# Designing an antibody Fv against an ACT domain-containing protein

The target is an ACT domain-containing protein from Nitrososphaerota.

Target sequence: MSRRRLLVRLSNSYEAVLKLLLFAKQGRISLRELHLKSDDDEISAEMVVEAPPEKVDWFVKKASGSPIVIECRSLE

Starting Fv, each chain numbered sequentially: VH: EVQLVESGGGLVQPGGSLKLSCAASGFTIVVKYIHWVRQASGKGLEWVGRIYSNSLNFATAYAASMRGRLTISRDDSKNTAFLQMNSLKSDDTAMYYCVIRNNTTLSQWGQGTLVTVSS VL: DIVMTQSPLSLSVTPGEPASISCRSSQSLQLFENVDMLEWYLQKPGQSPQPLIYLASSRASGVPDRFSGSGSGTDFTLKIIRVEAEDAGTYYCMQPLRKRYTFGQGTRLEIK

The two are predicted to dock like this:
């Protein structure tokens, strides 16, 4: 288990946010904090998660491959 | 060898048009975000615009100073991005750089191609 | 658009001495707590620009540890703890917070 801060940039849509949360659910990622800001036609998200490192890596790869995610990376 | 090479610069008259190319080698641009940055002789850097990847519907953004005069496009099958400039003015004279943004920075720059707008 | 203002515009430094460059933005660059969207770039004479710093304080790949960035909100600083001859060039701050990126006007660093 490790606590990670992730920076995620998304298309500005409800679908993008819902899909991001669905990926976290599918990966059994424990979501501790979620901060969202909408600016122009994009949404920025800070996610604080707790999960084994391999699940966090899976989540980052899954989100990064989604067509509605502009970027997803660890802030560590 | 990883490279970005701009081409298509040259001398053009005011009111003219020019299309710049940015050819990548050693990597594919398919998942990359392509930016254009210019620099007039002896001046600072000015961001011109960018185009996202196919997964983001090739969404573009442009500097306010370029309103309606630019089109950025890409042909991933040719591993090449383009900057179409119209209604050129003398203050568009600059070196134009093609730039790849990674997750953190404008990380990879070409050598630039010079555009001179003069009668 | 966010206006980026650098000072000084020109700086002359003796080799081995520190250098400090300031960048101020017209709006806060803070996206989240301790996440400031500010980057630094170096353009050496006759070369294309290269990244130095991202997120205000993180060094880009291959950047020597004599370079450090600091600051938050609207006020940022780039420091070189011991300037070397190869550090000569023009330094730019840049914000990628908004979709229209903007650069500072540049600071020319000369080595005495």
């Amino acid at each position: 288990m490790s606590r990670r801060r992730l920076l995620v940039r998304l298309s500005n849509s409800y679908e993008a946010v819902l899909k991001l949360l669905l990926f976290a659910k599918q990966g059994r990622i424990s979501l501790r904090e979620l901060h969202l800001k909408s600016d122009d036609d994009e949404i920025s998200a800070e996610m604080v998660v707790e999960a084994p490192p391999e699940k966090v890596d899976w989540f980052v790869k899954k989100a990064s491959g989604s067509p509605i995610v502009i970027e997803c990376r660890s802030l560590e | 060898e990883v490279q970005l090479v701009e081409s298509g610069g040259g001398l053009v008259q005011p009111g003219g048009s020019l299309k710049l190319s940015c050819a990548a080698s050693g990597f594919t641009i398919v998942v990359k975000y392509i930016h254009w940055v210019r620099q007039a002789s002896g001046k600072g850097l000015e961001w011109v615009g960018r185009i996202y990847s196919n997964s983001l519907n090739f969404a573009t953004a442009y500097a306010a100073s370029m309103r309606g005069r630019l089109t950025i496009s890409r042909d991933d099958s040719k591993n090449t991005a383009f900057l179409q400039m119209n209604s050129l003015k003398s203050d568009d004279t600059a070196m134009y750089y093609c730039v790849i943004r990674n997750n953190t920075t404008l990380s990879q720059w070409g050598q630039g191609t010079l555009v001179t707008v003069s009668s | 658009d966010i206006v980026m203002t650098q000072s000084p515009l020109s700086l002359s430094v003796t080799p081995g001495e520190p250098a400090s460059i300031s960048c101020r933005s017209s709006q806060s660059l803070q996206l989240f707590e301790n996440v400031d969207m500010l980057e630094w770039y170096l353009q050496k004479p006759g070369q294309s620009p290269q990244p130095l710093i991202y997120l205000a304080s993180s060094r880009a790949s291959g950047v020597p540890d004599r370079f450090s960035g600091s600051g938050s909100g609207t006020d940022f600083t780039l420091k070189i703890i011991r300037v070397e001859a190869e550090d000569a060039g023009t330094y730019y701050c840049m914000q990628p917070l908004r979709k229209r990126y903007t650069f500072g006007q540049g600071t020319r660093l000369e080595i005495k």

All structures and outcomes here are computed predictions, and none has been confirmed by experiment.

## Mutant 1

Problem: What do VH Leu56Asn (CDR-H2) and VH Thr104Trp (CDR-H3) do to the starting design?

Solution: Predicted binding is stronger, and this mutant becomes the template for further changes. VH Thr104 touched only target Arg73, whereas tryptophan spans Leu7, Arg9, Glu71, Cys72 and Arg73 and hydrogen-bonds to Glu71 through its backbone. VH Asn56 trades contact with target Ile70 for a hydrogen bond to Ser11. The broad ring plausibly suits these strands, though either change may contribute.

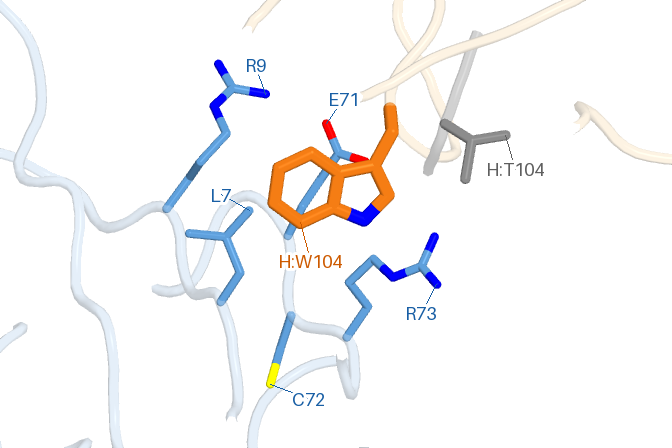
VH Thr104Trp beside target Leu7, Arg9 and Glu71 to Arg73, with the old side chain gray, the new orange and the target blue. In every panel, a dashed line is a polar contact in that particular model; the text follows the consensus of the predictions, so the two can differ.

## Mutant 2

Problem: How do VH Tyr52Leu and VH Phe58Tyr, both in CDR-H2, fare?

Solution: The mutant scores below the template and is dropped. VH Leu52 still touches target Asp41 but lacks a hydroxyl to hydrogen-bond with Glu42. Neither residue at VH 58 makes steady contact, so the lost bond is the likelier cause.

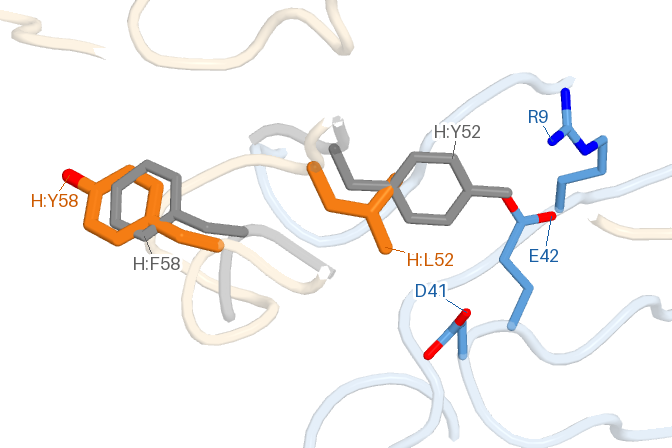
VH Tyr52Leu and VH Phe58Tyr, with target Arg9, Asp41 and Glu42.

## Mutant 3

Problem: What follows from VH Asn56Arg with the framework change VL Tyr54Arg?

Solution: The modelled interaction gets much weaker, so the template stands. VL Tyr54 lay against target Arg73 and hydrogen-bonded to it; arginine instead brings a like charge close, probably repelling it. VH Arg56 keeps the bond to target Ser11 and reaches Ile70, making it the lesser suspect.

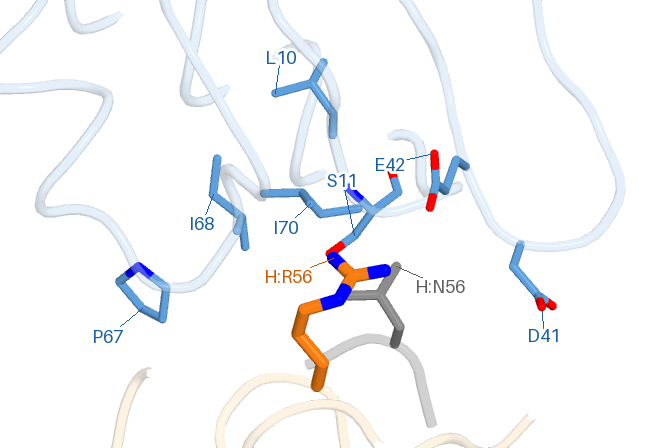
VH Asn56Arg amid target residues including Ser11 and Ile70.

## Mutant 4

Problem: Does VH Asn56Thr with VL Leu55Phe (CDR-L2) help or hurt?

Solution: The pair is expected to hurt badly and is discarded. VH Thr56 touches target Ser11 without the hydrogen bond. VL Phe55 extends from target Leu7 to Arg73 and Leu75, but VL Val35 loses Leu7. The missing bond or crowding by the ring may outweigh the added contact.

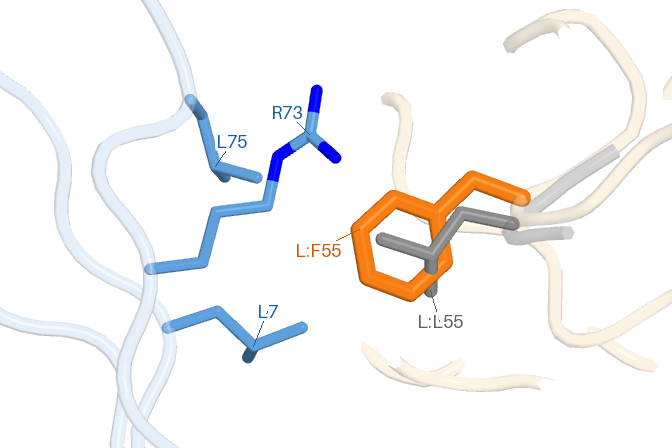
VL Leu55Phe beside target Leu7, Arg73 and Leu75.

## Mutant 5

Problem: What happens with VH Asn103Asp (CDR-H3) and VL Phe32Leu (CDR-L1)?

Solution: Predicted binding is far weaker, and neither change is kept. The Fv cannot be placed reliably, leaving only the old contacts as clues. VL Phe32 covered target Leu7, His35, Lys37 and Ser44 to Glu46, a patch leucine may underfill. The VH Asn103 backbone bonded to target Glu71, which could repel aspartate.

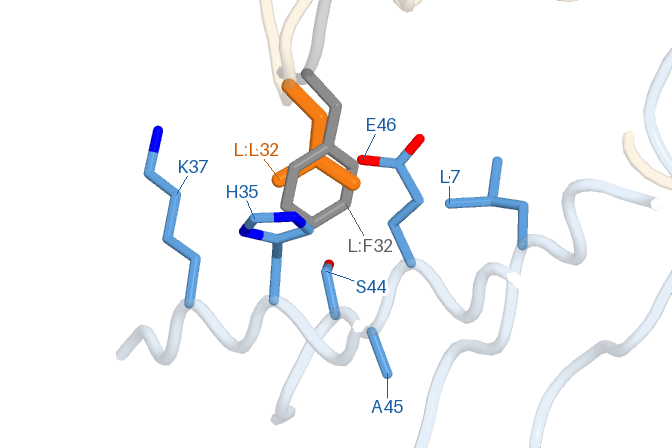
VL Phe32Leu with target Leu7, His35, Lys37 and Ser44 to Glu46.

## Mutant 6

Problem: How do VL Ser58Phe (CDR-L2) and VL Tyr101His (CDR-L3) affect the complex?

Solution: They are predicted to stabilize it, and both enter the template. VL Ser58 only grazed target Arg73, while phenylalanine rests against Arg73 and Leu75. VL Lys99 also regains a salt bridge to target Asp41, lost in mutant 1. VL 101 has no steady contact either way, so the new nonpolar packing is the likelier explanation.

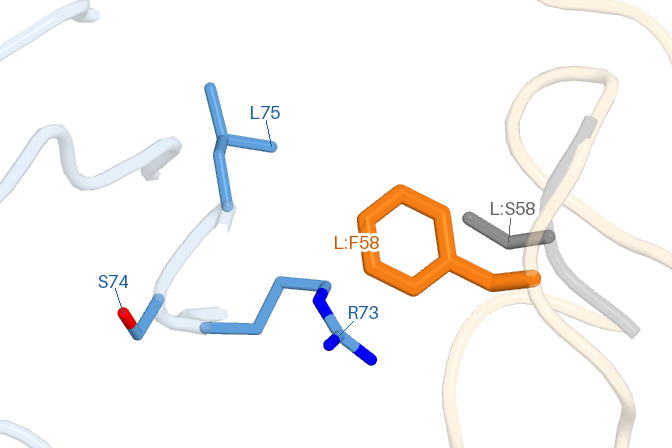
VL Ser58Phe beside target Arg73, Ser74 and Leu75.

## Mutant 7

Problem: What is the effect of VH Tyr52Phe with VL Leu31Arg (CDR-L1)?

Solution: The modelled interaction gets weaker, and the template stays. VH Phe52 touches target Asp41 and Ile70 but cannot hydrogen-bond to Glu42. VL Arg31 adds a bond to target Ser44, while VL Lys99 loses its salt bridge. Together with mutant 2, this suggests that VH 52 needs a polar group.

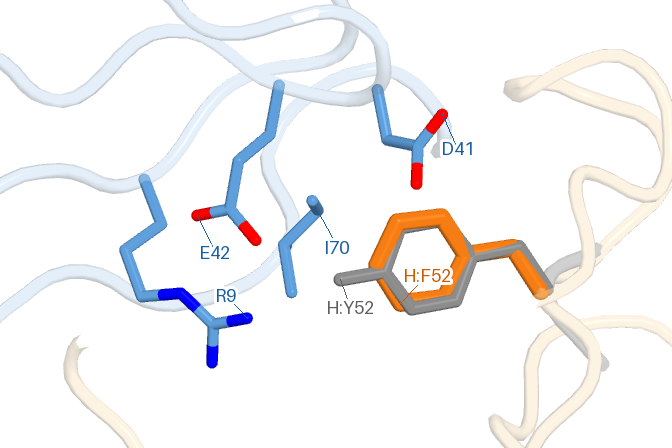
VH Tyr52Phe near target Arg9, Asp41, Glu42 and Ile70.

## Mutant 8

Problem: How does a mutant carrying VH Trp104Glu and VL Phe58Ser compare?

Solution: It scores far below the template and is set aside. No reliable arrangement emerges. Both rings that lay against target Arg73 are gone, and glutamate may also be repelled by target Glu71.

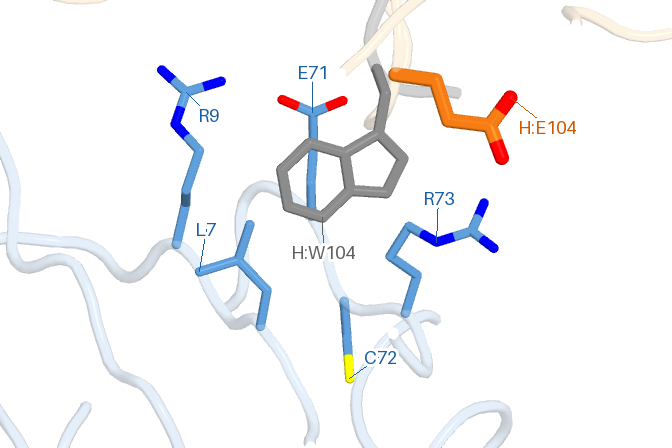
VH Trp104Glu overlaid on the template's pose, with target Leu7, Arg9 and Glu71 to Arg73.

## Mutant 9

Problem: What comes of placing VH Tyr52Lys and VH Ala59Asp in CDR-H2?

Solution: Predicted binding is about the same, so the template is retained. VH Lys52 replaces the bond to target Glu42 with a salt bridge to Asp41 and a hydrogen bond to its backbone. VH Asp59, however, puts a negative charge beside that same aspartate, which alanine simply touched. Other contacts slip too, and gains and losses may cancel.

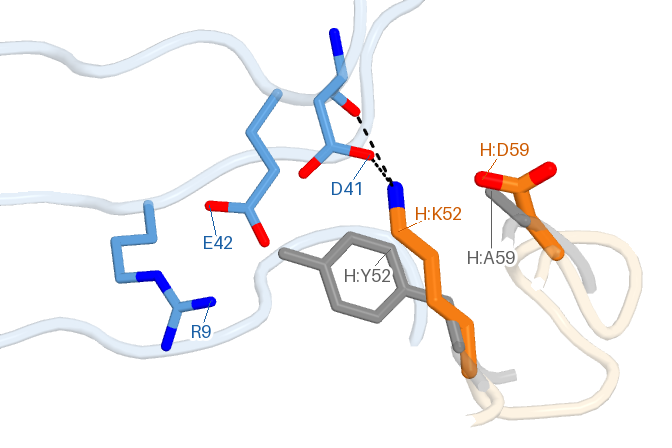
VH Tyr52Lys and VH Ala59Asp near target Arg9, Asp41 and Glu42.

## Mutant 10

Problem: What do VH Trp104Gln and VL Leu31Ser do together?

Solution: They are predicted to destabilize the complex severely and are rejected. The binding geometry is uncertain. Glutamine probably cannot match tryptophan's coverage of the target strands, and serine offers less than VL Leu31 did for packing against target Ser44.

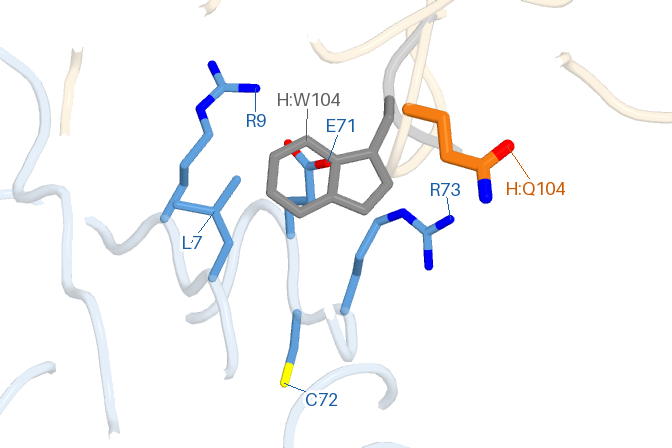
VH Trp104Gln with target Leu7, Arg9 and Glu71 to Arg73.

## Mutant 11

Problem: How does the design respond to VL Phe32Ala and VL Phe58Tyr?

Solution: Predicted binding is much weaker, and both changes are dropped. VL Ala32 merely brushes target Arg5 and Glu46, vacating most of the ring's patch. VL Tyr58 keeps target Arg73 and exchanges Leu75 for Glu76, bonding to its backbone. The loss at VL 32 probably dominates, consistent with mutant 5.

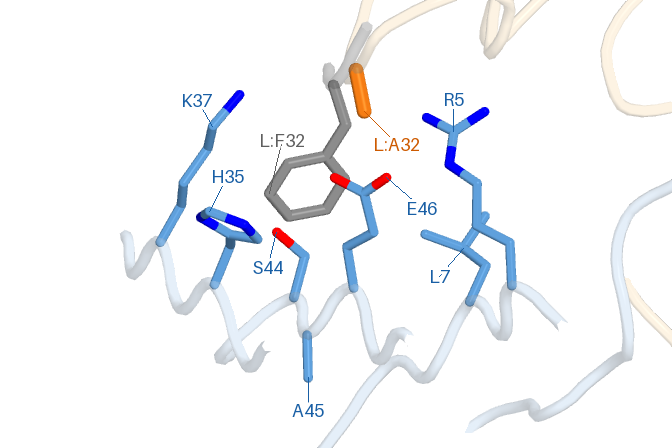
VL Phe32Ala amid target residues including Arg5, Leu7, His35 and Glu46.

## Mutant 12

Problem: Does VH Val31Arg (CDR-H1) with VH Asn102Ala (CDR-H3) help or hurt?

Solution: The pair is expected to help, and both join the template. VH Val31 hardly reached target Pro67. Arginine lies against it and hydrogen-bonds to the backbone of target Ser64, Gly65 and Ser66, where a helix ends and exposed carbonyls likely welcome a positive charge. VH 102 only skims target Glu71 before and after, so it probably matters less.

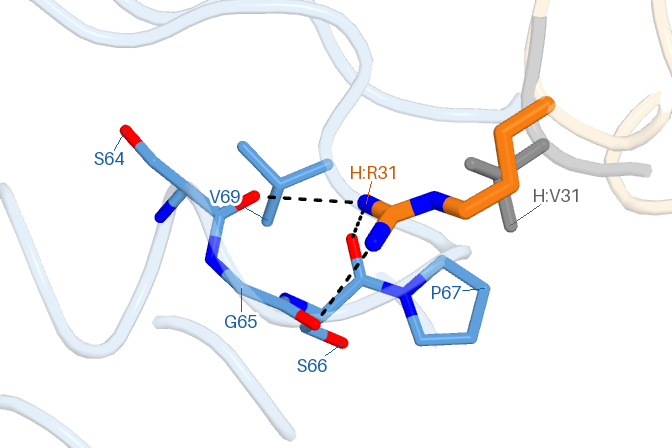
VH Val31Arg beside target Ser64 to Pro67 and Val69.

## Mutant 13

Problem: What results from VH Arg31Thr and VH Tyr33Lys in CDR-H1?

Solution: The mutant scores below the template, which is kept. VH Thr31 has no steady contact, apparently being too short to reach the helix end. VH Lys33 touches target Ile70 as tyrosine did, but VH Asn103 loses its backbone bond to target Glu71, so both changes may carry a cost.

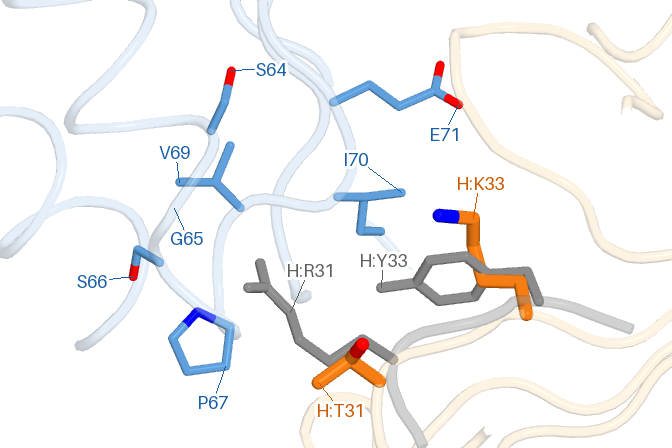
VH Arg31Thr and VH Tyr33Lys, with target Ser64 to Pro67, Ile70 and Glu71.

## Mutant 14

Problem: How do VH Asn103Ser and VL Glu33Asp (CDR-L1) fare?

Solution: The modelled interaction is essentially unchanged, and neither is adopted. VH 103 still bonds to target Glu71, and VL 33 to target Arg5. Both bonds use the binder's backbone, which may explain the tolerance for similar side chains.

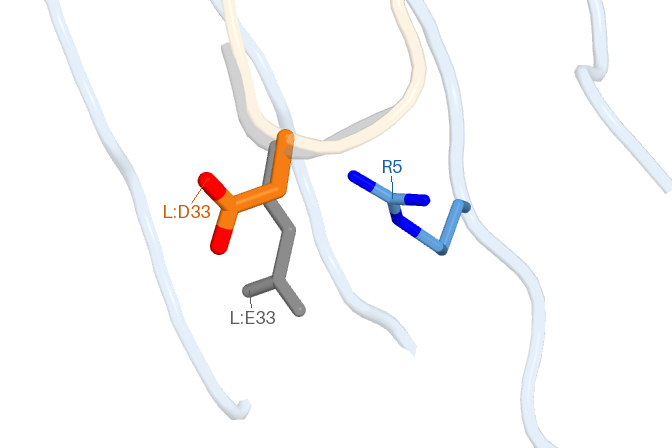
VL Glu33Asp beside target Arg5.

## Mutant 15

Problem: What is the effect of VL Leu31Asn with VL Phe58His?

Solution: Predicted binding is far weaker, so the template stands. Without a dependable structure, the new contacts are unknown. Both changes make nonpolar side chains polar, possibly spoiling the fit of VL 31 against target Ser44 and of VL 58 against target Arg73 and Leu75.

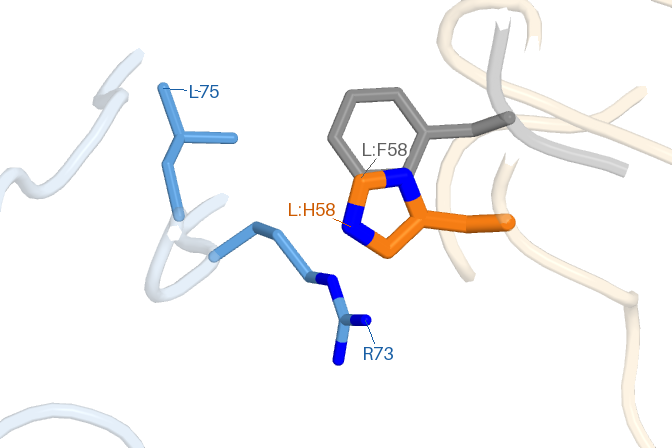
VL Phe58His with target Arg73 and Leu75.

## What the target wants

The best design is mutant 12, which scores far above the start and has a confidently predicted interface. It carries VH Val31Arg, Leu56Asn, Asn102Ala and Thr104Trp, plus VL Ser58Phe and Tyr101His.

Final Fv: VH: EVQLVESGGGLVQPGGSLKLSCAASGFTIVRKYIHWVRQASGKGLEWVGRIYSNSNNFATAYAASMRGRLTISRDDSKNTAFLQMNSLKSDDTAMYYCVIRANWTLSQWGQGTLVTVSS VL: DIVMTQSPLSLSVTPGEPASISCRSSQSLQLFENVDMLEWYLQKPGQSPQPLIYLASFRASGVPDRFSGSGSGTDFTLKIIRVEAEDAGTYYCMQPLRKRHTFGQGTRLEIK

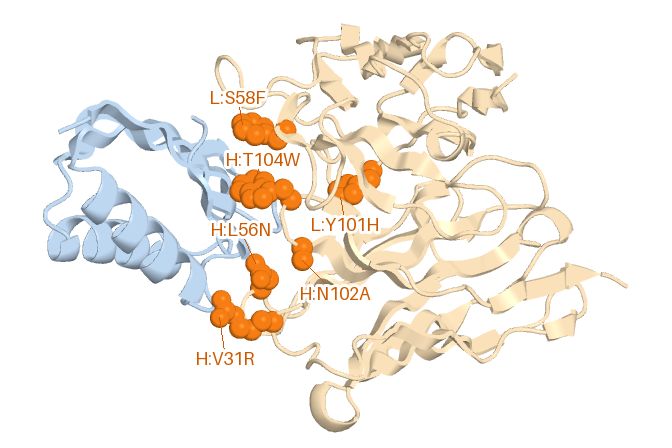
The final complex, with the target pale blue, the binder pale orange and side chains that differ from the start as orange spheres.

Because changes come in pairs, each position's role is an inference. The predictions favor aromatic rings over the target's strands: tryptophan at VH 104, phenylalanine at VL 32 and VL 58, and tyrosine at VL 54. Around these, they favor hydrogen-bonding side chains: arginine at VH 31 for the target's helix end, asparagine at VH 56 for target Ser11, and tyrosine, or perhaps lysine, at VH 52 for the target's acidic Asp41 and Glu42 loop. Leucine remains the safest choice at VL 31.

They disfavor shrinking the rings at VH 104 and VL 32, making VH 52 purely nonpolar, and placing a positive charge beside target Arg73.